Designing a minibinder for a DUF4783 domain-containing protein

The target is a DUF4783 domain-containing protein from an Ignavibacteria bacterium: MIRKSFYIILSFSIWIALCEVLYPQSFNPKGQLKDQKLTGDVPRVIFNKIEEGFSLRDINKFSNNISSQTYLSLPNGITGYYSATQVFYILQDFSRIYKPVSFRFLTVNERTDNPYASGYYRYESRGVRGTAQVYISLKLFGNSWKISQITIN

The starting binder has 94 residues: SDRDDRKGFGSPEEYERIKRLFKEFEKPAKKYERDKGSEDEEESKEEARRFMRRLSKEDRNKLLFYIGRKMDNGPNPEEYEIFLRIFLRFFLAM

The site combines a target strand, around Gly77 to Tyr82, with a target helix running from Thr85 to Ile97. Binder helix 4 lies along the strand and the beginning of that helix, presenting Asn61, Leu64 and Asp72. Binder helix 5 follows the target helix past Tyr89 and Ile90 and also reaches target Ile78. Every structure here is a computed model, and every binding outcome is a prediction from those models, with nothing measured.

1. What happens when the starting binder takes p.Asn61Thr and p.Leu92Thr? Predicted affinity decreases sharply. Binder Asn61 hydrogen-bonds to target Tyr82 and the backbone of Gly77 and Thr79, while binder Leu92 nestles among target Ile78, Asp93, Phe94 and Ile97. Threonine may be too short for either job, but the mutant cannot be placed reliably, and neither swap can be blamed alone. The starting design stays.

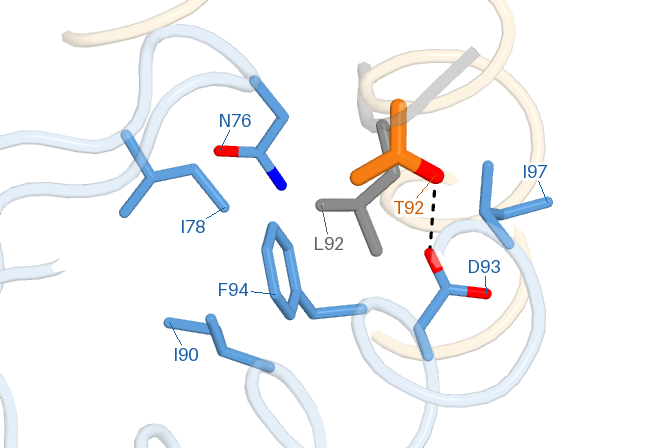
The p.Leu92Thr swap, with the old side chain gray, the new one orange, and target residues including Ile78, Phe94 and Ile97 blue. Each close-up shows one of several predicted models, with close polar atoms joined by dashes; a bond that most other predictions lack is treated as absent in the text.

2. How does p.Leu92Met fare by itself? It is predicted to diminish binding and is dropped. Methionine keeps the hydrophobic character but trades a branched side chain for a longer, more flexible one. With no dependable model of its contacts, we can only infer that the patch around target Ile78 and Phe94 prefers leucine's shape.

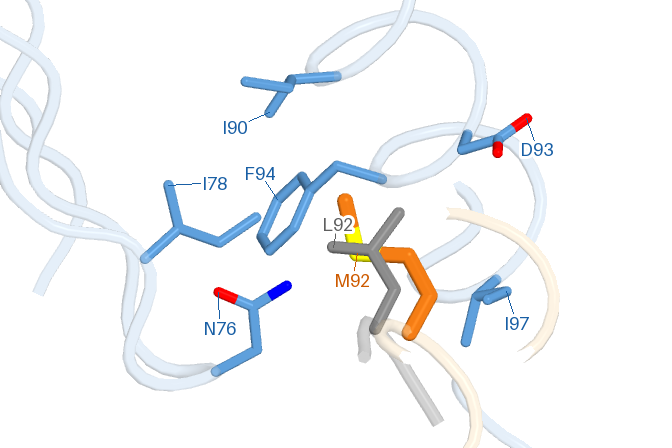
The p.Leu92Met swap beside target Ile78, Asp93, Phe94 and Ile97.

3. What about p.Arg20Lys with p.Phe91Leu? The pair is predicted to diminish binding greatly and is discarded. Binder Arg20, in helix 2, has no lasting contact with the target, whereas binder Phe91, in helix 5, rests against target Gly77 and Ile78. Losing that ring is the likelier cause, though the swaps are not separated and the mutant's placement is uncertain.

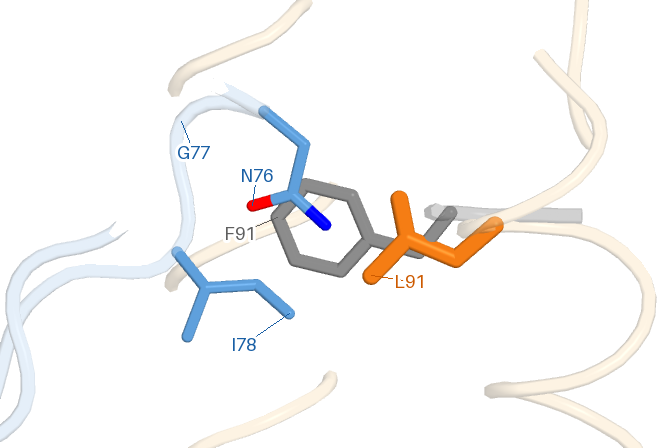
The p.Phe91Leu swap with target Asn76, Gly77 and Ile78.

4. What do p.Leu88Tyr and p.Phe91Tyr do in helix 5? Predicted affinity decreases steeply, so neither is kept. Binder Leu88 sits against target Tyr89 and Ile90, and binder Phe91 against the strand. Extra bulk and hydroxyl groups may suit these largely nonpolar contacts poorly, but no trustworthy complex emerges to show it.

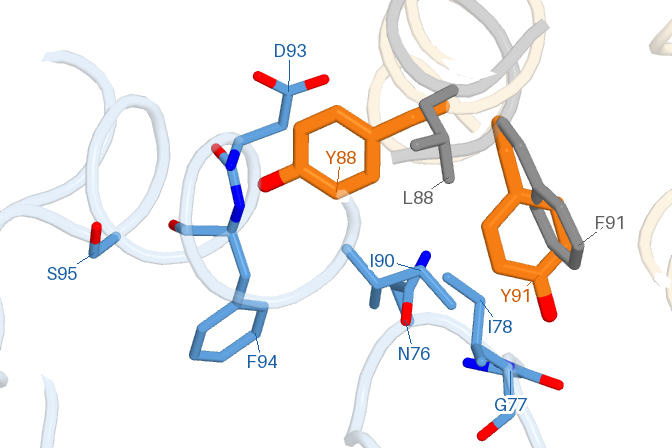
The p.Leu88Tyr and p.Phe91Tyr swaps, laid onto the earlier pose, near target Gly77, Ile78 and Ile90.

5. What follows from reversing a charge with p.Glu81Arg? Predicted affinity increases greatly, making this the best design so far. In helix 5, binder Glu81 both touches and hydrogen-bonds to target Tyr89; arginine keeps only the packing. Binder Phe65 now meets target Tyr82, and a backbone hydrogen bond to target Gln86 passes from binder Leu64 to Gly68. Binder Arg85 loses its contact with target Tyr89 and its salt bridge to Asp93. A positive side chain may suit the aromatic ring better, although these mixed changes do not fully explain the gain.

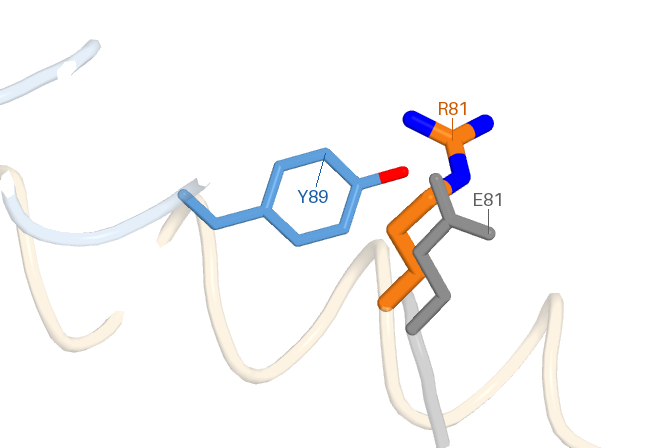
The p.Glu81Arg swap next to target Tyr89.

6. With Arg81 carried forward, what does p.Asp72Ser bring? It is predicted to diminish binding severely, and aspartate stays. Binder Asp72 hydrogen-bonds to target Ser83 and Gln86 at the start of the target helix, a setting that often favors negative charge. Shorter, neutral serine probably cannot bridge them, though its actual contacts are unresolved.

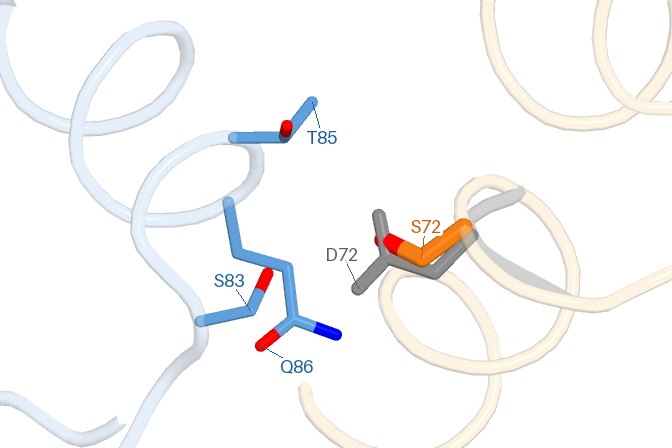
The p.Asp72Ser swap, laid onto the earlier pose, with target Ser83, Thr85 and Gln86.

7. How does the binder respond to p.Gly8Leu and p.Phe83Met? Together they are predicted to boost binding, and both join the best design so far. Neither position, in helices 1 and 5 respectively, holds a steady target contact before or after. Binder Arg85, however, gains packing against target Tyr89 and Asp93 and a hydrogen bond to Gln92. The effect may be indirect, through how the binder's helices settle.

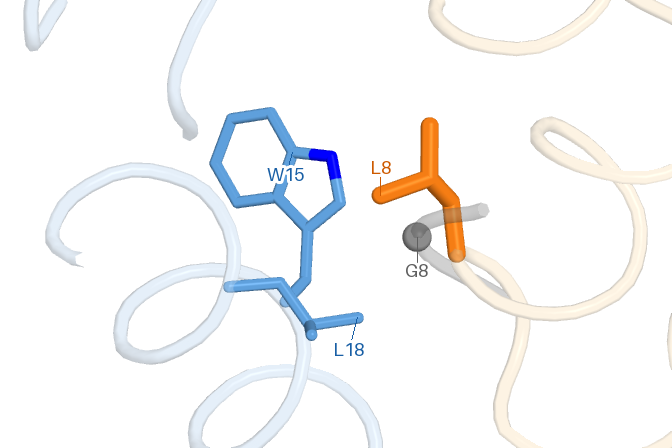
The p.Gly8Leu swap, with the old binder laid onto the new pose, and target Trp15 and Leu18.

8. What comes of p.Ala93Ile, in the binder's final loop? Predicted affinity is essentially unchanged, so alanine remains. Isoleucine preserves the backbone hydrogen bond to target Arg126 and adds a contact with target Ile97. An added hydrophobic contact, then, need not bring a predicted gain.

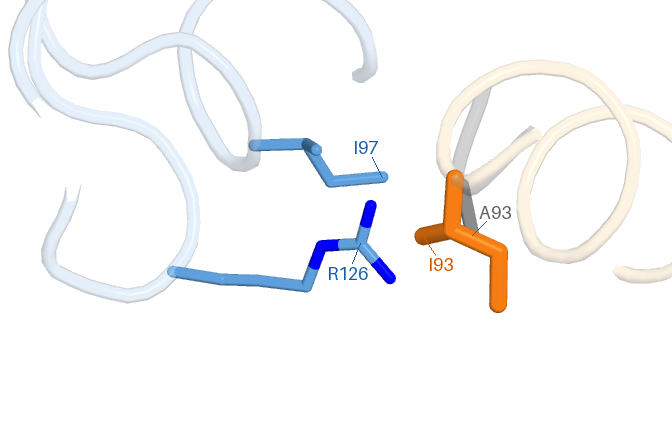
The p.Ala93Ile swap with target Ile97 and Arg126.

9. Where do p.Asn61Asp and p.Asp72Gln lead? Predicted affinity decreases sharply, and both are set aside. Binder Asn61 can donate hydrogen bonds to the backbone of the target strand, which an aspartate side chain cannot. Glutamine at binder position 72 removes the charge and lengthens the group facing target Ser83. Either could matter, and the mutant has no reliable bound arrangement to inspect.

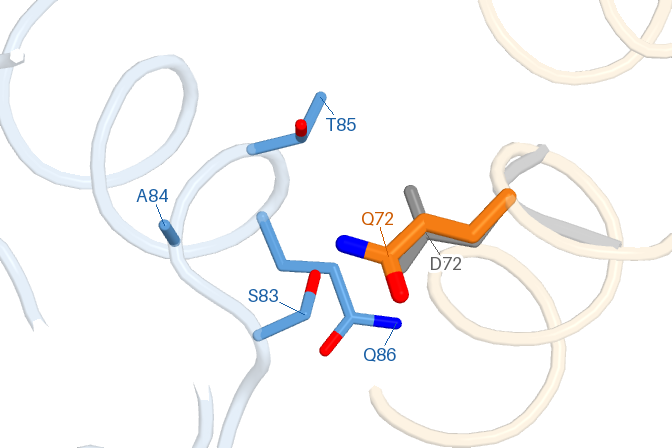
The p.Asp72Gln swap, laid onto the earlier pose, beside target Ser83 through Gln86.

10. What is the effect of p.Arg69Met with p.Leu92Gly? This mutant is predicted to diminish binding greatly and goes no further. Binder Arg69, in helix 4, only grazes target Gln86, while glycine at 92 removes the whole side chain covering target Ile78, Phe94 and Ile97. Glycine may also loosen the helix, so suspicion falls there, though no clear docking geometry confirms it.

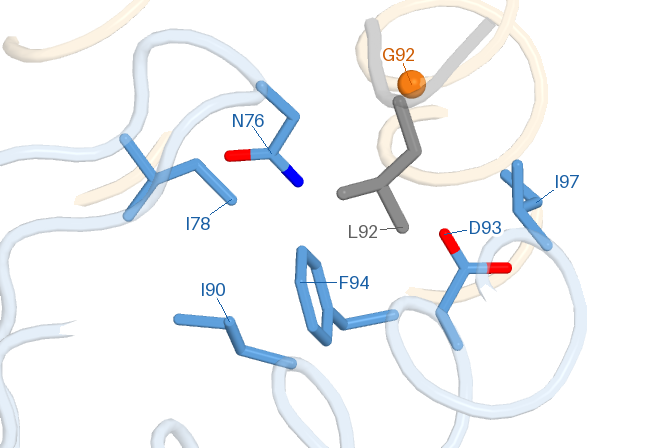
The p.Leu92Gly swap near target Ile78, Phe94 and Ile97.

11. And p.Asn61Tyr alone? Predicted affinity decreases heavily, so asparagine is retained. Its small amide bonds to the backbone of target Gly77 and Thr79 while lying close against Ile78 and Thr79. The mutant cannot be positioned with confidence, but a large ring seems unlikely to reproduce that short-range geometry.

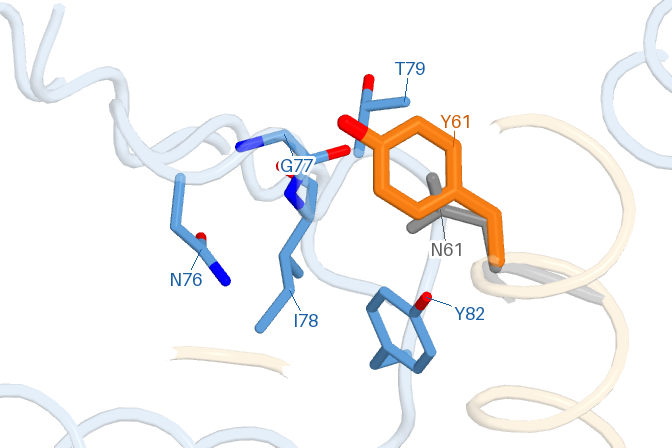
The p.Asn61Tyr swap, laid onto the earlier pose, with target Gly77, Ile78, Thr79 and Tyr82.

12. What if the reversion p.Leu8Gly comes with p.Glu58Arg in helix 4? Predicted affinity holds about level, and the best design so far keeps Leu8 and Glu58. Neither position steadily engages the target in either form, although binder Asp72 gains a hydrogen bond to target Gln86. This hints that Met83 matters more than Leu8 in mutant 7, but the accompanying swap prevents a clean conclusion.

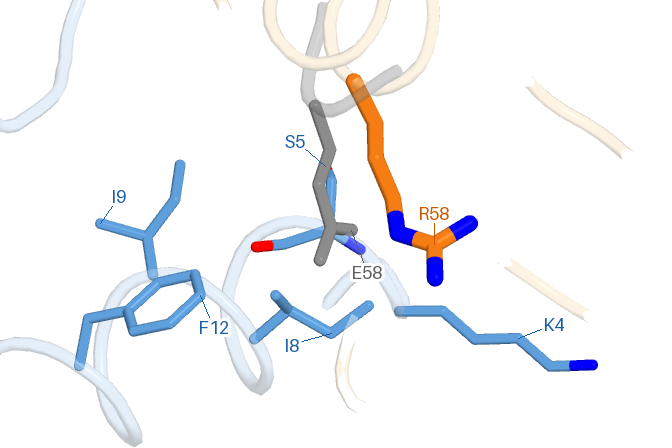
The p.Glu58Arg swap with target Lys4, Ser5, Ile8, Ile9 and Phe12.

13. How do the neighboring swaps p.Phe91Tyr and p.Leu92Ala turn out? They are predicted to diminish binding severely and are rejected. Both original binder residues lean on target Ile78, with Phe91 also making a backbone hydrogen bond to target Asn76. Alanine would cover less hydrophobic surface and tyrosine would add polarity, but without a credible complex or separate swaps their shares remain unclear.

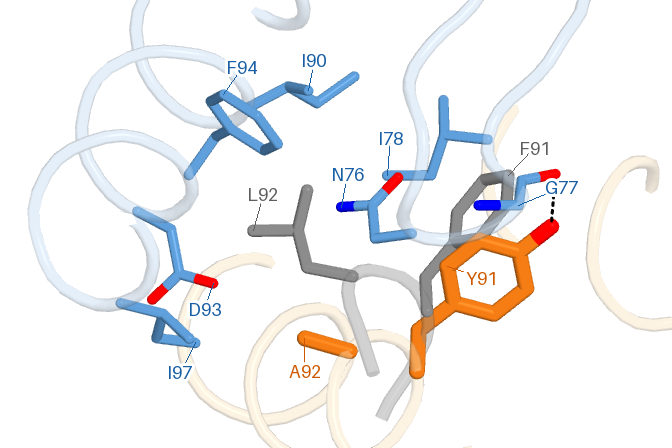
The p.Phe91Tyr and p.Leu92Ala swaps with target Asn76, Ile78, Phe94 and Ile97.

14. What results from p.Leu84Phe and p.Ala93Pro? Predicted affinity increases, and this mutant becomes the best design so far. In helix 5, binder Leu84 reaches only target Tyr89, whereas phenylalanine spreads across Gln86, Tyr89 and Ile90. Binder Pro93 trades the backbone hydrogen bond to target Arg126 for contact with Ile97. Binder Asp72 gains packing and a hydrogen bond with target Gln86, while binder Phe65 and Phe91 ease away from target Tyr82 and Gly77, respectively. Broader nonpolar coverage plausibly helps, though neither swap earns the credit alone.

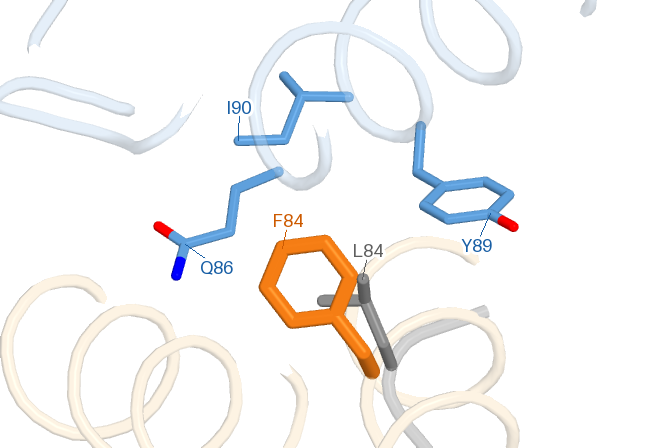
The p.Leu84Phe swap with target Gln86, Tyr89 and Ile90.

15. What does p.Arg69Lys do? It is predicted to leave binding much as it is, and arginine stays. Both side chains are positive and merely brush target Gln86, so there is probably little here for the swap to alter.

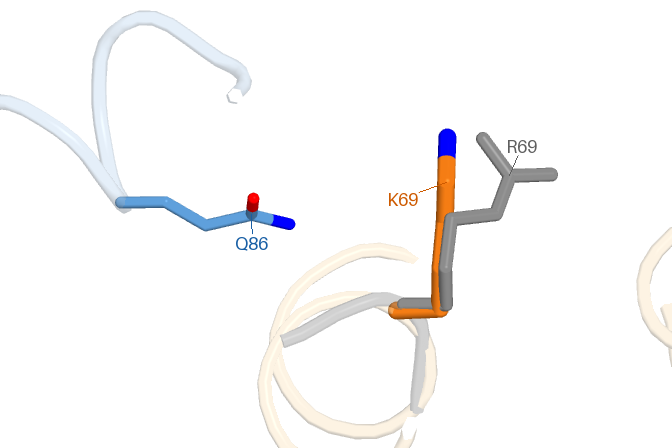
The p.Arg69Lys swap beside target Gln86.

16. How about p.Phe65Trp together with p.Leu92Arg? Predicted affinity decreases steeply, and neither is adopted. In helix 4, tryptophan turns a glancing contact into a hydrogen bond to the backbone of target Tyr81 and packing against Tyr82. Binder Arg92, however, loses leucine's hydrophobic contacts and its backbone bond to target Tyr98, and lies near the likewise positive target Arg126. Binder Arg89 also approaches target Arg96, binder Arg85 loses its polar links to target Gln92 and Asp93, and binder Phe91 exchanges its bond to target Asn76 for contact with Gly77. Disruption around position 92 probably outweighs whatever tryptophan adds.

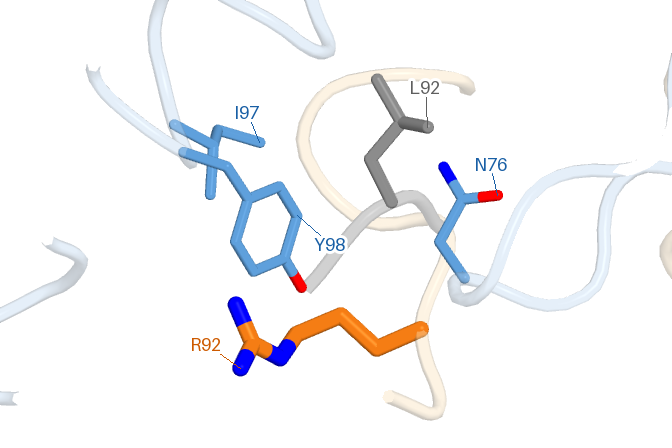
The p.Leu92Arg swap, with the old binder laid onto the new pose, and target Asn76, Ile97 and Tyr98.

17. What does p.Phe91Tyr do on its own? It is predicted to diminish binding greatly, so phenylalanine stays. Tyrosine touches target Asn76 and Gly77 as well as Ile78, but the backbone hydrogen bond to Asn76 disappears. Binder Asn61 also loses its bond to target Thr79, and binder Arg85 its links to target Gln92 and Asp93. Accommodating the hydroxyl seems to shift the wider interface, which could also contribute in mutants 4 and 13.

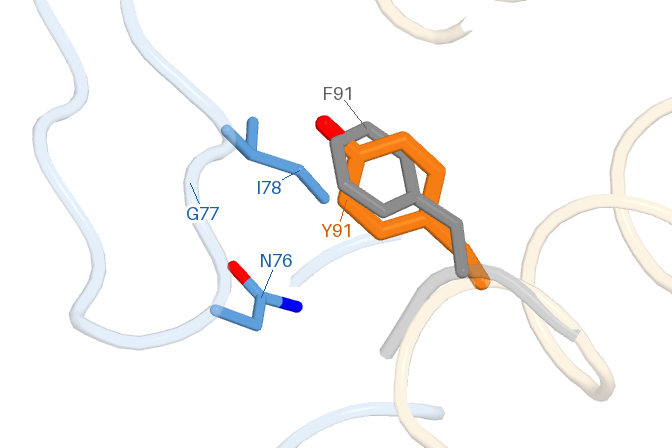
The p.Phe91Tyr swap with target Asn76, Gly77 and Ile78.

18. What happens with p.Asp72Glu and p.Phe91Ile? Predicted affinity decreases, and the pair is left behind. Binder Glu72 still hydrogen-bonds to target Ser83 but loses aspartate's hold on Gln86. Binder Ile91 keeps both the backbone bond to target Asn76 and the contact with Ile78. The visible loss suggests that glutamate is too long, although removing the ring may cost something too.

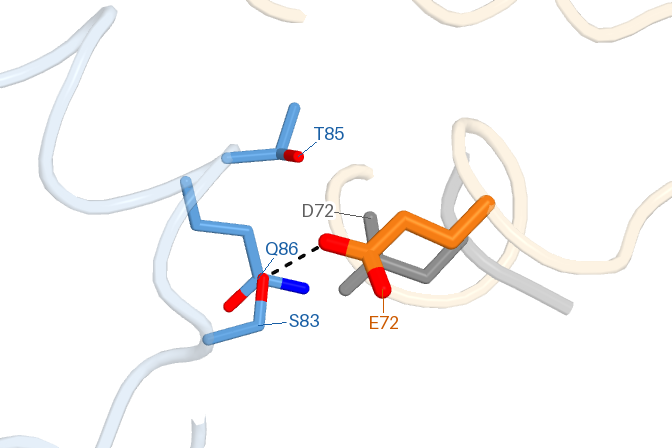
The p.Asp72Glu swap with target Ser83, Thr85 and Gln86.

The best design overall is mutant 14, which carries p.Gly8Leu, p.Glu81Arg, p.Phe83Met, p.Leu84Phe and p.Ala93Pro. Its interface is modeled with confidence, and its predicted affinity is far above that of the starting binder.

Its sequence is: SDRDDRKLFGSPEEYERIKRLFKEFEKPAKKYERDKGSEDEEESKEEARRFMRRLSKEDRNKLLFYIGRKMDNGPNPEEYRIMFRIFLRFFLPM

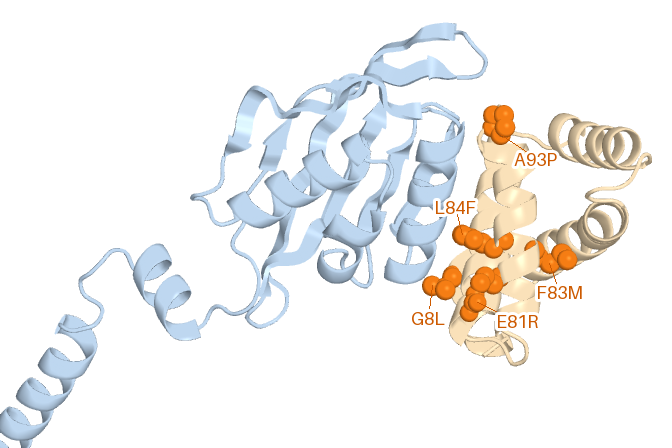
The whole final complex, with the target pale blue, the binder pale orange, and side chains that differ from the start as orange spheres.

What, then, does this target want from a binder? On helix 4, the predictions favor short polar side chains: Asn61 to meet the backbone of target Gly77 and Thr79, and Asp72 to bridge target Ser83 and Gln86. On helix 5, they favor a closely fitted hydrophobic face, with Leu88 against target Tyr89 and Ile90, Phe91 against target Ile78, and Leu92 among target Ile78, Phe94 and Ile97. Around target Tyr89, they favor binder Arg81 over glutamate, with binder Arg85 reaching on to target Gln92 and Asp93. Binder Phe84 and Pro93 are supported as a pair, as are Leu8 and Met83 outside the interface.

The predictions argue against tyrosine at binder position 61 or 91, and against even methionine at 92. Mutants that put a small, polar or charged residue at 92, or replace Asp72, also lose predicted affinity, though most carry a second swap. Added contacts are not enough in themselves: the favored designs extend the packing while preserving the hydrophobic patch and the hydrogen bonds along the target strand.